What a nanobody needs in order to sit on an acidic EF-hand surface

The target is an EF-hand domain-containing protein from Gammaproteobacteria, possibly one domain of a longer chain: MYRVTLVCKGLNHSVGSKVSNYILEEFKEHRNWHINPQCKWLNNILKFTSETDFDDDGQATLDEFGDCLVACVEDYCDSKITIESVEKVGRGI

The binder is a nanobody, a single antibody domain of 113 residues, and it starts as: EVQLVESGGGVVQPGGSLRLSCVASRILSEYSVMAWYRQTPGNQRDWLATIKYSGRAYYADSVKGRFTVSRDNAKNTVYLQMNSLRPEDTALYYCRDLEDDYWGQGTLVTVSS

Predicted complex (target, then binder):
Amino acid sequence: MYRVTLVCKGLNHSVGSKVSNYILEEFKEHRNWHINPQCKWLNNILKFTSETDFDDDGQATLDEFGDCLVACVEDYCDSKITIESVEKVGRGI
Amino acid sequence: EVQLVESGGGVVQPGGSLRLSCVASRILSEYSVMAWYRQTPGNQRDWLATIKYSGRAYYADSVKGRFTVSRDNAKNTVYLQMNSLRPEDTALYYCRDLEDDYWGQGTLVTVSS
Repeated sequence: MYRVTLVCKGLNHSVGSKVSNYILEEFKEHRNWHINPQCKWLNNILKFTSETDFDDDGQATLDEFGDCLVACVEDYCDSKITIESVEKVGRGI
Repeated sequence: EVQLVESGGGVVQPGGSLRLSCVASRILSEYSVMAWYRQTPGNQRDWLATIKYSGRAYYADSVKGRFTVSRDNAKNTVYLQMNSLRPEDTALYYCRDLEDDYWGQGTLVTVSS
């Protein structure tokens, strides 16, 4: 399993909590091969993690997160998404 | 429920090419994400490539530049074009529906002189 951690900066502070909830629900409903999705808004930073058995460079996770963000935020042009880490992990427990 | 049927496996010499097909039993949705894996005896399945409905694809480093995944959404079919085959590519090749977590039965590829 590969755990990908993304950091998104530059979102408007007024929408951050709503965006984090939307993205979490989208991954649970429509991207369920991303296991243990977590999405948190803190200090004007949106931090997302999930796990797959294939995404060893984080690019596929970044693309899915970006697609969710585009669908949720009217003006995401000033936001920046970076891959903070990709860790090889065991399943769940 | 989706059933997946792989085909196109066979015996080929080193440096040769094969094209694998994976046909889905149902129309794949616009959320469909399909992948190819391979397995040798006694080992876990190794990821090779993933393709989104849009055609965007991701590859394992071990096959990047040699393998190309593609899809024909009108035919509910995903392909794996394998070029410059090596003996270490000998394996059972599976397609997988990531959305519904279904696997095919696999198609055997043997690269041997």

Where does the nanobody sit, and what does it meet there? Numbering simply runs along each chain as shown. The target's site combines helix residues E26, H30, Q59, A60, D63, E64 and D67 with loop residues R31, N32, W33, D53 and F54. It is therefore rich in acids, with two exposed aromatic rings, W33 and F54, and one basic residue, R31, close by. On the binder, V33 in CDR1 lies against W33. In CDR2, T50 touches F54, K52 forms salt bridges with E64 and D67, R56 pairs with D63, and Y58 covers Q59, A60 and D63 while hydrogen-bonding to D63. In CDR3, R96 pairs with D53, L98 rests on W33 and F54, and the backbone of E99 hydrogen-bonds to N32. Two framework residues help: Y37 hydrogen-bonds to D53, and W47 touches F54.

How is each change judged? Nothing here was measured in a lab: the structures are computed, and so is each verdict, which comes from how a prediction model rates the interface. Whether any of these designs really binds is unknown. Each design changes the template, meaning the best design so far, and takes its place only if it scores higher.

What happens if L98 becomes isoleucine? The replacement is L98I, in CDR3, where the leucine touches the target's W33 and F54. The modelled interface deteriorates greatly, and the template stays as it is. The model no longer places I98 with confidence, so its contacts can't be read. Isoleucine is just as greasy and about as large, so the likeliest inference is that the side chain's branching shape matters between these two rings.

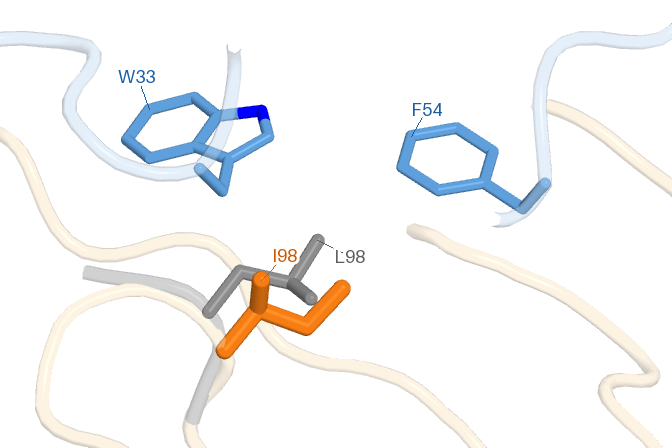
Close-up of L98I, with the old side chain in gray, the new one in orange and the target's W33 and F54 in blue. In every panel, a dashed line is a polar contact in that particular model; the text counts only contacts that most of the models share.

Can position 33 carry a charge? V33R puts a long, positive side chain in CDR1, where the valine only lies against the target's W33. This design scores above the template and replaces it. R33 keeps the contact with W33 and adds a salt bridge to E64, although it also comes close to the target's R31, a like charge. Nearby, the binder's K52 now pairs with D63 instead of E64, and still with D67. The gain probably reflects the new attraction to an acid outweighing the repulsion from R31.

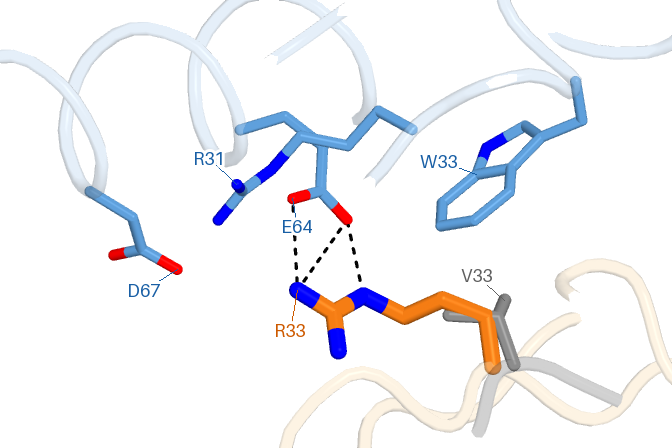
Close-up of V33R, with the target's R31, W33, E64 and D67.

Does Y58 need its ring? Y58V swaps the CDR2 tyrosine, which covers the target's Q59, A60 and D63 and hydrogen-bonds to D63, for a small aliphatic residue. The design is predicted to bind far worse, so R33 and Y58 both remain in the template. No trustworthy placement of V58 comes out of the model. Valine has neither the ring's breadth nor its hydroxyl, and losing one or both is a plausible cause.

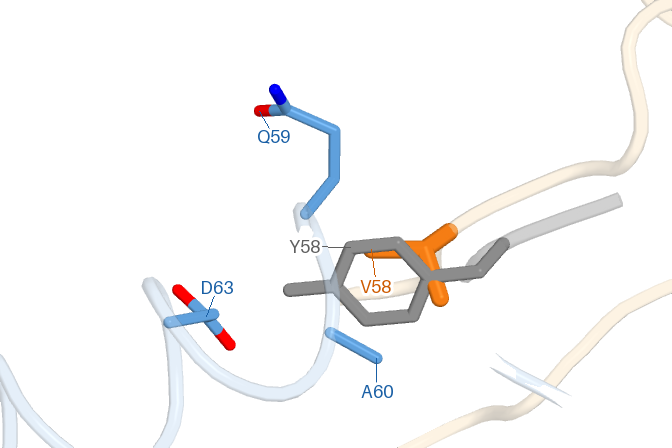
Close-up of Y58V, with the target's Q59, A60 and D63.

What if T50 and R96 change together? The design T50P/R96I alters a CDR2 threonine that has only slight contact with the target's F54, and a CDR3 arginine that forms a salt bridge with D53. The modelled interaction gets much weaker, and the template is kept. Neither new residue is placed reliably. The isoleucine can't pair with D53, which may contribute, but the two replacements came together and the blame can't be divided between them.

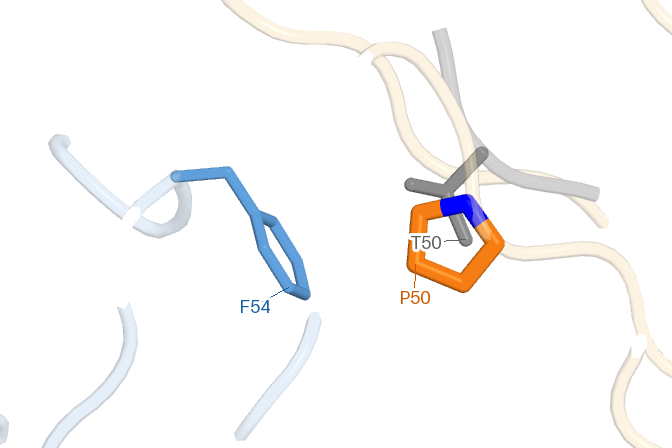
Close-up of T50P, with the target's F54.

And if R96 changes alone? R96L again removes the arginine that pairs with the target's D53, this time leaving T50 in place. The replacement is predicted to weaken binding severely, and R96 stays. L96 finds no lasting contact with the target. E99 of the binder now leans on W33, while the binder's D61 comes near the target's D56, a like charge. The simplest inference is that an uncharged side chain leaves D53 without its partner.

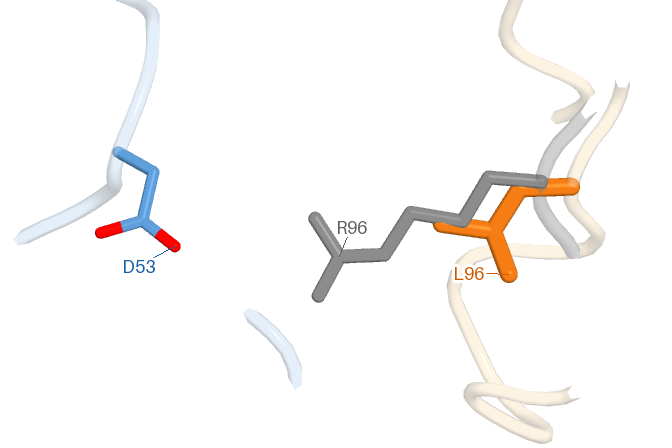
Close-up of R96L, with the target's D53.

Would a larger ring serve at position 58? Y58W exchanges the tyrosine, with its contacts to the target's Q59, A60 and D63 and its hydrogen bond to D63, for tryptophan. The modelled interface improves, and W58 enters the template. The tryptophan still covers all three target residues, but the hydrogen bond to D63 is gone. Its broader aromatic surface may make up for that loss.

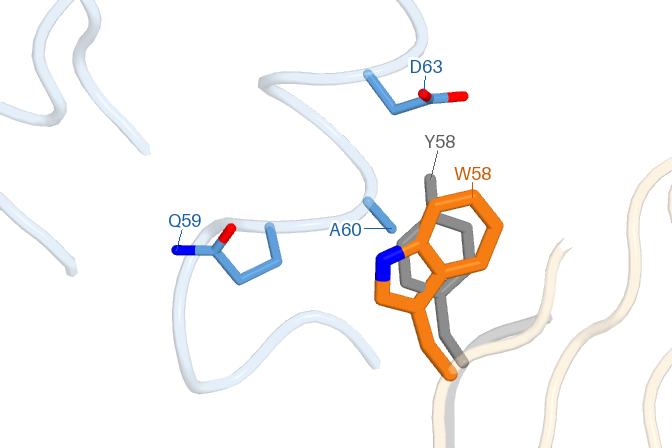
Close-up of Y58W, with the target's Q59, A60 and D63.

Is any positive charge good enough at position 33? R33K keeps the charge but changes the group that carries it. The arginine it replaces lies on the target's W33, pairs with E64 and sits near R31. The design scores far below the template, which keeps R33. K33 has no dependable position in the model. Since lysine is also positive, charge alone doesn't seem to be enough; arginine's wide, flat charged group may suit a spot that offers both a ring and an acid.

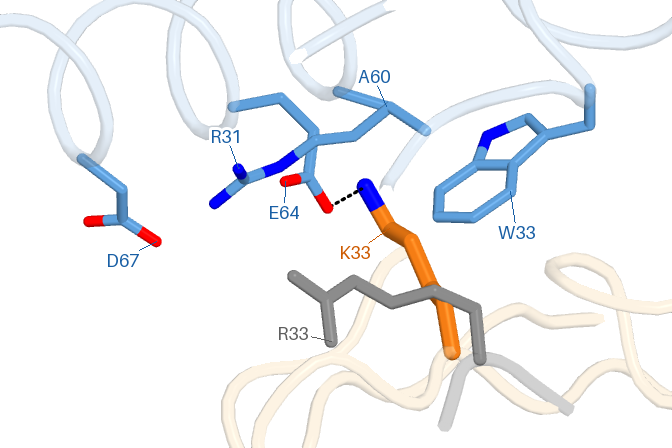
Close-up of R33K, with the target's R31, W33, A60, E64 and D67.

What if two arginines give way at once? R33I/R96Y replaces the CDR1 arginine that touches W33 and pairs with E64, along with the CDR3 arginine that pairs with D53. This design is predicted to bind far worse and is set aside. I33 still lies against W33, while Y96 settles on nothing in the target. K52 picks up E64, but Y37 loses its hydrogen bond to D53. Two positive charges have gone from an acidic site, a likely cause, though the pair doesn't show which loss costs more.

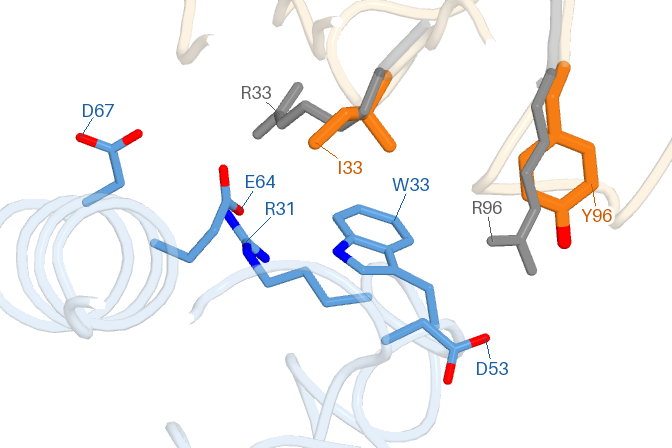
Close-up of R33I/R96Y, with the target's R31, W33, D53, E64 and D67.

How does proline do at position 58? W58P removes the tryptophan that covers the target's Q59, A60 and D63. The modelled interface deteriorates sharply, and W58 stays. The model gives no firm position for P58. Proline is small, has no aromatic ring and restricts the backbone, and any of these could be responsible.

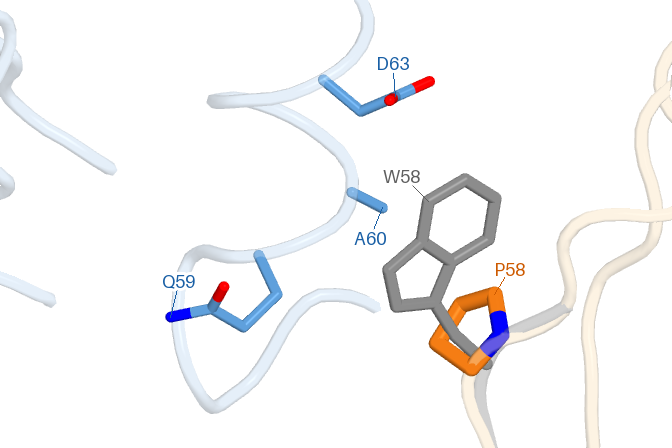
Close-up of W58P, laid onto the earlier design's pose, with the target's Q59, A60 and D63.

Can an aromatic residue stand in for K52? K52Y changes the CDR2 lysine that now forms salt bridges with the target's D63 and D67. The replacement is predicted to weaken binding by a wide margin, so the lysine remains. Y52 can't be placed with confidence. A neutral ring can't form salt bridges with this cluster of acids, which probably matters more than any surface it adds.

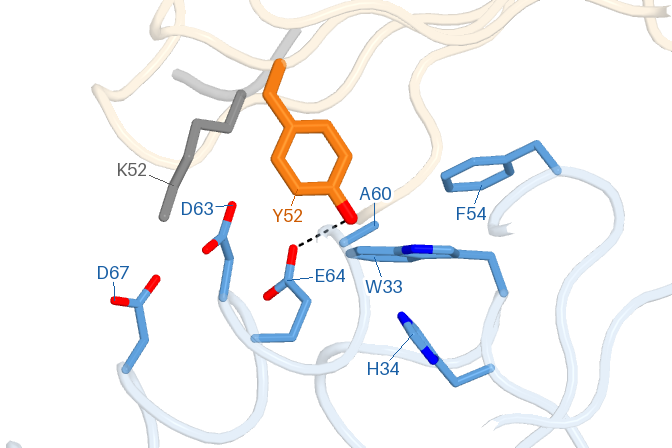
Close-up of K52Y, with the target's W33, H34, F54, A60, D63, E64 and D67.

What does a purely greasy residue do at position 33? R33L trades the arginine, with its contact to the target's W33 and its salt bridge to E64, for leucine. The modelled interaction becomes much weaker, and R33 is retained. L33 does touch both W33 and F54, so the result isn't a lack of contact. Losing the pairing with E64 is the likelier reason.

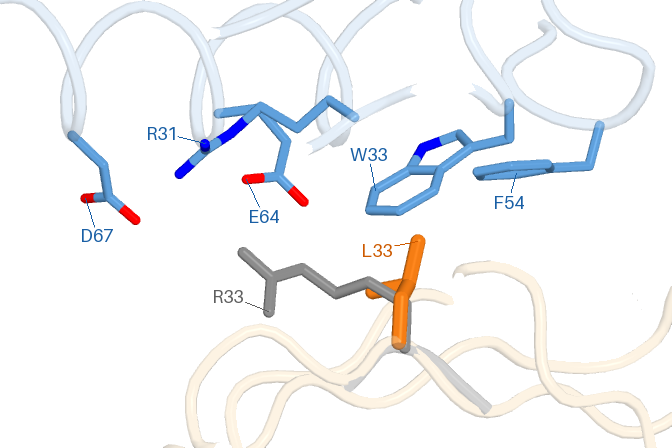
Close-up of R33L, with the target's R31, W33, F54, E64 and D67.

How much does R56 matter? R56L replaces the CDR2 arginine that touches the target's D63 and pairs with it. The design scores about level with the template, so nothing is carried forward. L56 makes only fleeting contact with D63. It appears that this salt bridge adds little to the modelled interface, perhaps because other binder residues also engage D63.

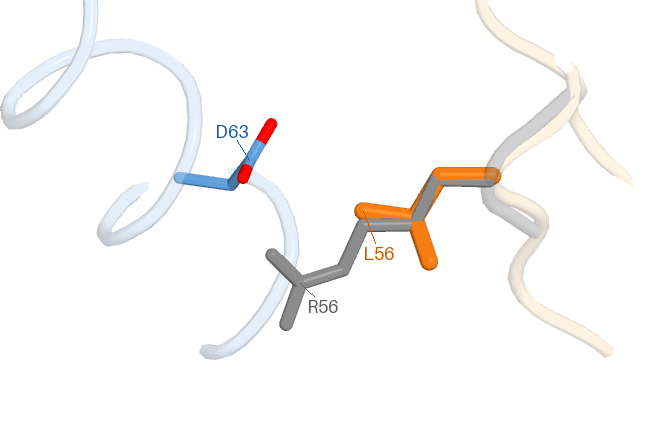
Close-up of R56L, with the target's D63.

What if Y31 and E99 both change? Y31T/E99H alters a CDR1 tyrosine that lies on the target's H30, and a CDR3 glutamate whose backbone hydrogen-bonds to N32. The design is predicted to bind far worse, and the template stands. T31 only grazes H30, R31 and W33. H99 keeps the backbone bond and adds contact with H30 and W33, and R33 gains a salt bridge to D67. The contacts gained don't explain so large a drop; losing the tyrosine's ring is one candidate, but the pair leaves the matter open.

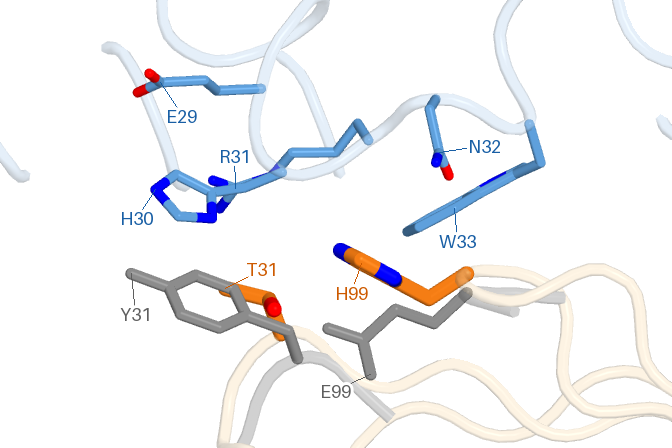
Close-up of Y31T/E99H, with the target's E29, H30, R31, N32 and W33.

Can lysine become arginine while tryptophan returns to tyrosine? K52R/W58Y changes a lysine paired with the target's D63 and D67, and a tryptophan covering Q59, A60 and D63. The modelled interface improves, and both replacements join the template. R52 pairs with E64 and D67, while Y58 rests on Q59 and A60 and hydrogen-bonds to D63. Charge at 52 and an aromatic ring at 58 are both preserved, which fits the result, but it doesn't show which replacement helps.

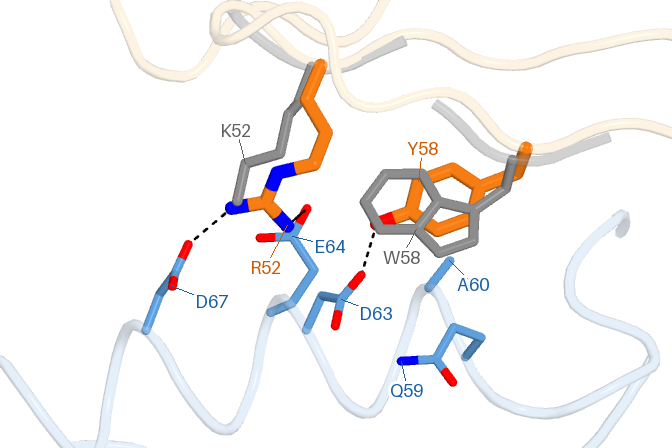
Close-up of K52R/W58Y, with the target's Q59, A60, D63, E64 and D67.

What if Y58 loses its hydroxyl while L98 gets shorter? Y58F/L98V alters the tyrosine that touches Q59 and A60 and hydrogen-bonds to D63, and the leucine that lies on W33 and F54. The design scores far below the template, which is unchanged. Neither new side chain has a reliable position. Phenylalanine can't make the hydrogen bond and valine reaches less far, so either could contribute, and the pair can't separate them.

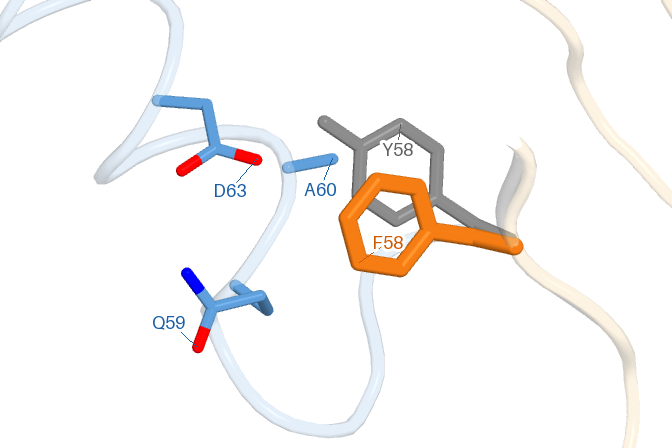
Close-up of Y58F, laid onto the earlier design's pose, with the target's Q59, A60 and D63.

Can CDR2 manage without both of its arginines? R52I/R56Y removes the salt bridges from R52 to the target's E64 and D67, and the one from R56 to D63. The modelled interaction is far weaker, and both arginines stay. The model is unsure where I52 and Y56 go. Taking two positive charges away from three acids is a reasonable explanation, though the design doesn't apportion the loss.

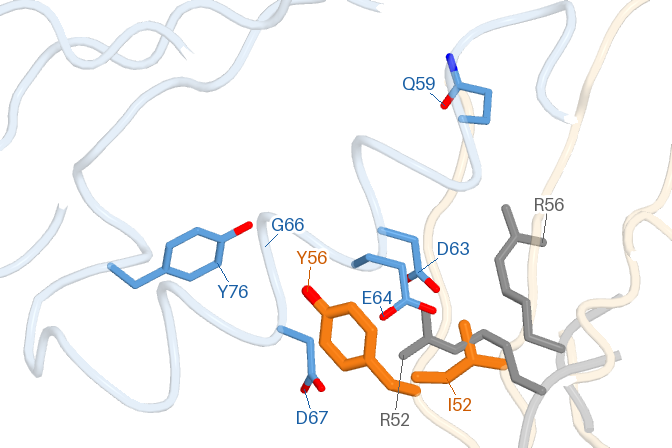
Close-up of R52I/R56Y, with the target's Q59, D63, E64, G66, D67 and Y76.

Would a polar but neutral residue do at position 52? R52Q keeps some hydrogen-bonding ability but gives up the charge that pairs with the target's E64 and D67. It is predicted to bind far worse, and R52 remains. Q52 has no confident placement. As with K52Y, the missing positive charge is the likely problem.

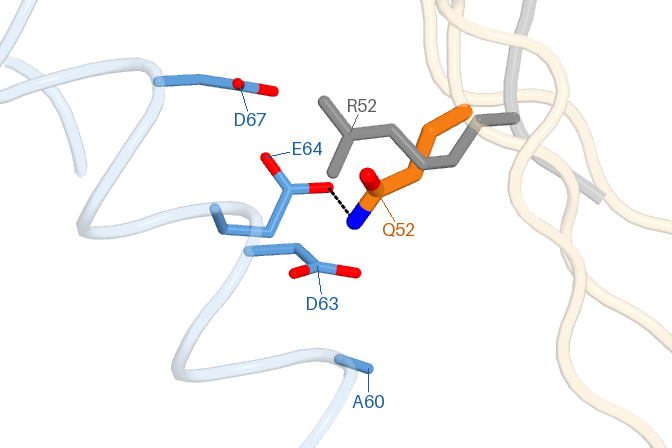
Close-up of R52Q, with the target's A60, D63, E64 and D67.

Which design comes out on top? It is the template that carries R33 and R52, with tyrosine back at position 58, and it scores far above the starting design: EVQLVESGGGVVQPGGSLRLSCVASRILSEYSRMAWYRQTPGNQRDWLATIRYSGRAYYADSVKGRFTVSRDNAKNTVYLQMNSLRPEDTALYYCRDLEDDYWGQGTLVTVSS

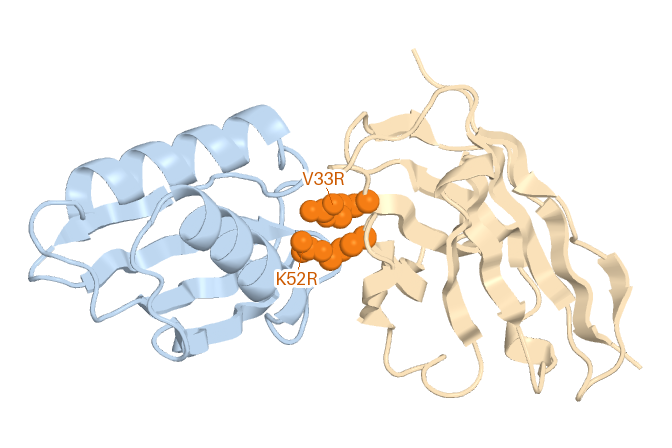
The whole final complex, with the target in pale blue, the binder in pale orange and the side chains that differ from the start as orange spheres.

What, then, does this target want from a binder? The predictions favor positive charge set against its acids, with well-shaped greasy and aromatic contacts in between. Position 33 favors arginine, which meets W33 and E64 together; lysine and leucine each fare far worse, and isoleucine does too in a paired design. Position 52 favors a positive side chain facing D63, E64 and D67. Lysine and arginine both appear in well-scoring designs, while tyrosine and glutamine are best avoided. Position 96 favors arginine opposite D53, since leucine alone is costly.

Where does shape matter most? Position 58 favors a broad aromatic residue over Q59 and A60. Tyrosine and tryptophan both serve, valine and proline don't, and phenylalanine remains unsettled because it was tried only alongside L98V. Position 98 favors leucine against W33 and F54, as even isoleucine scores far lower.

Where is there freedom, and where doubt? Position 56 seems tolerant, since leucine does about as well as arginine there. T50, Y31 and E99 were changed only in pairs, so their separate worth is unknown, and keeping them is simply the cautious choice. Y37 and W47 were never changed, so their contacts with D53 and F54 are untested.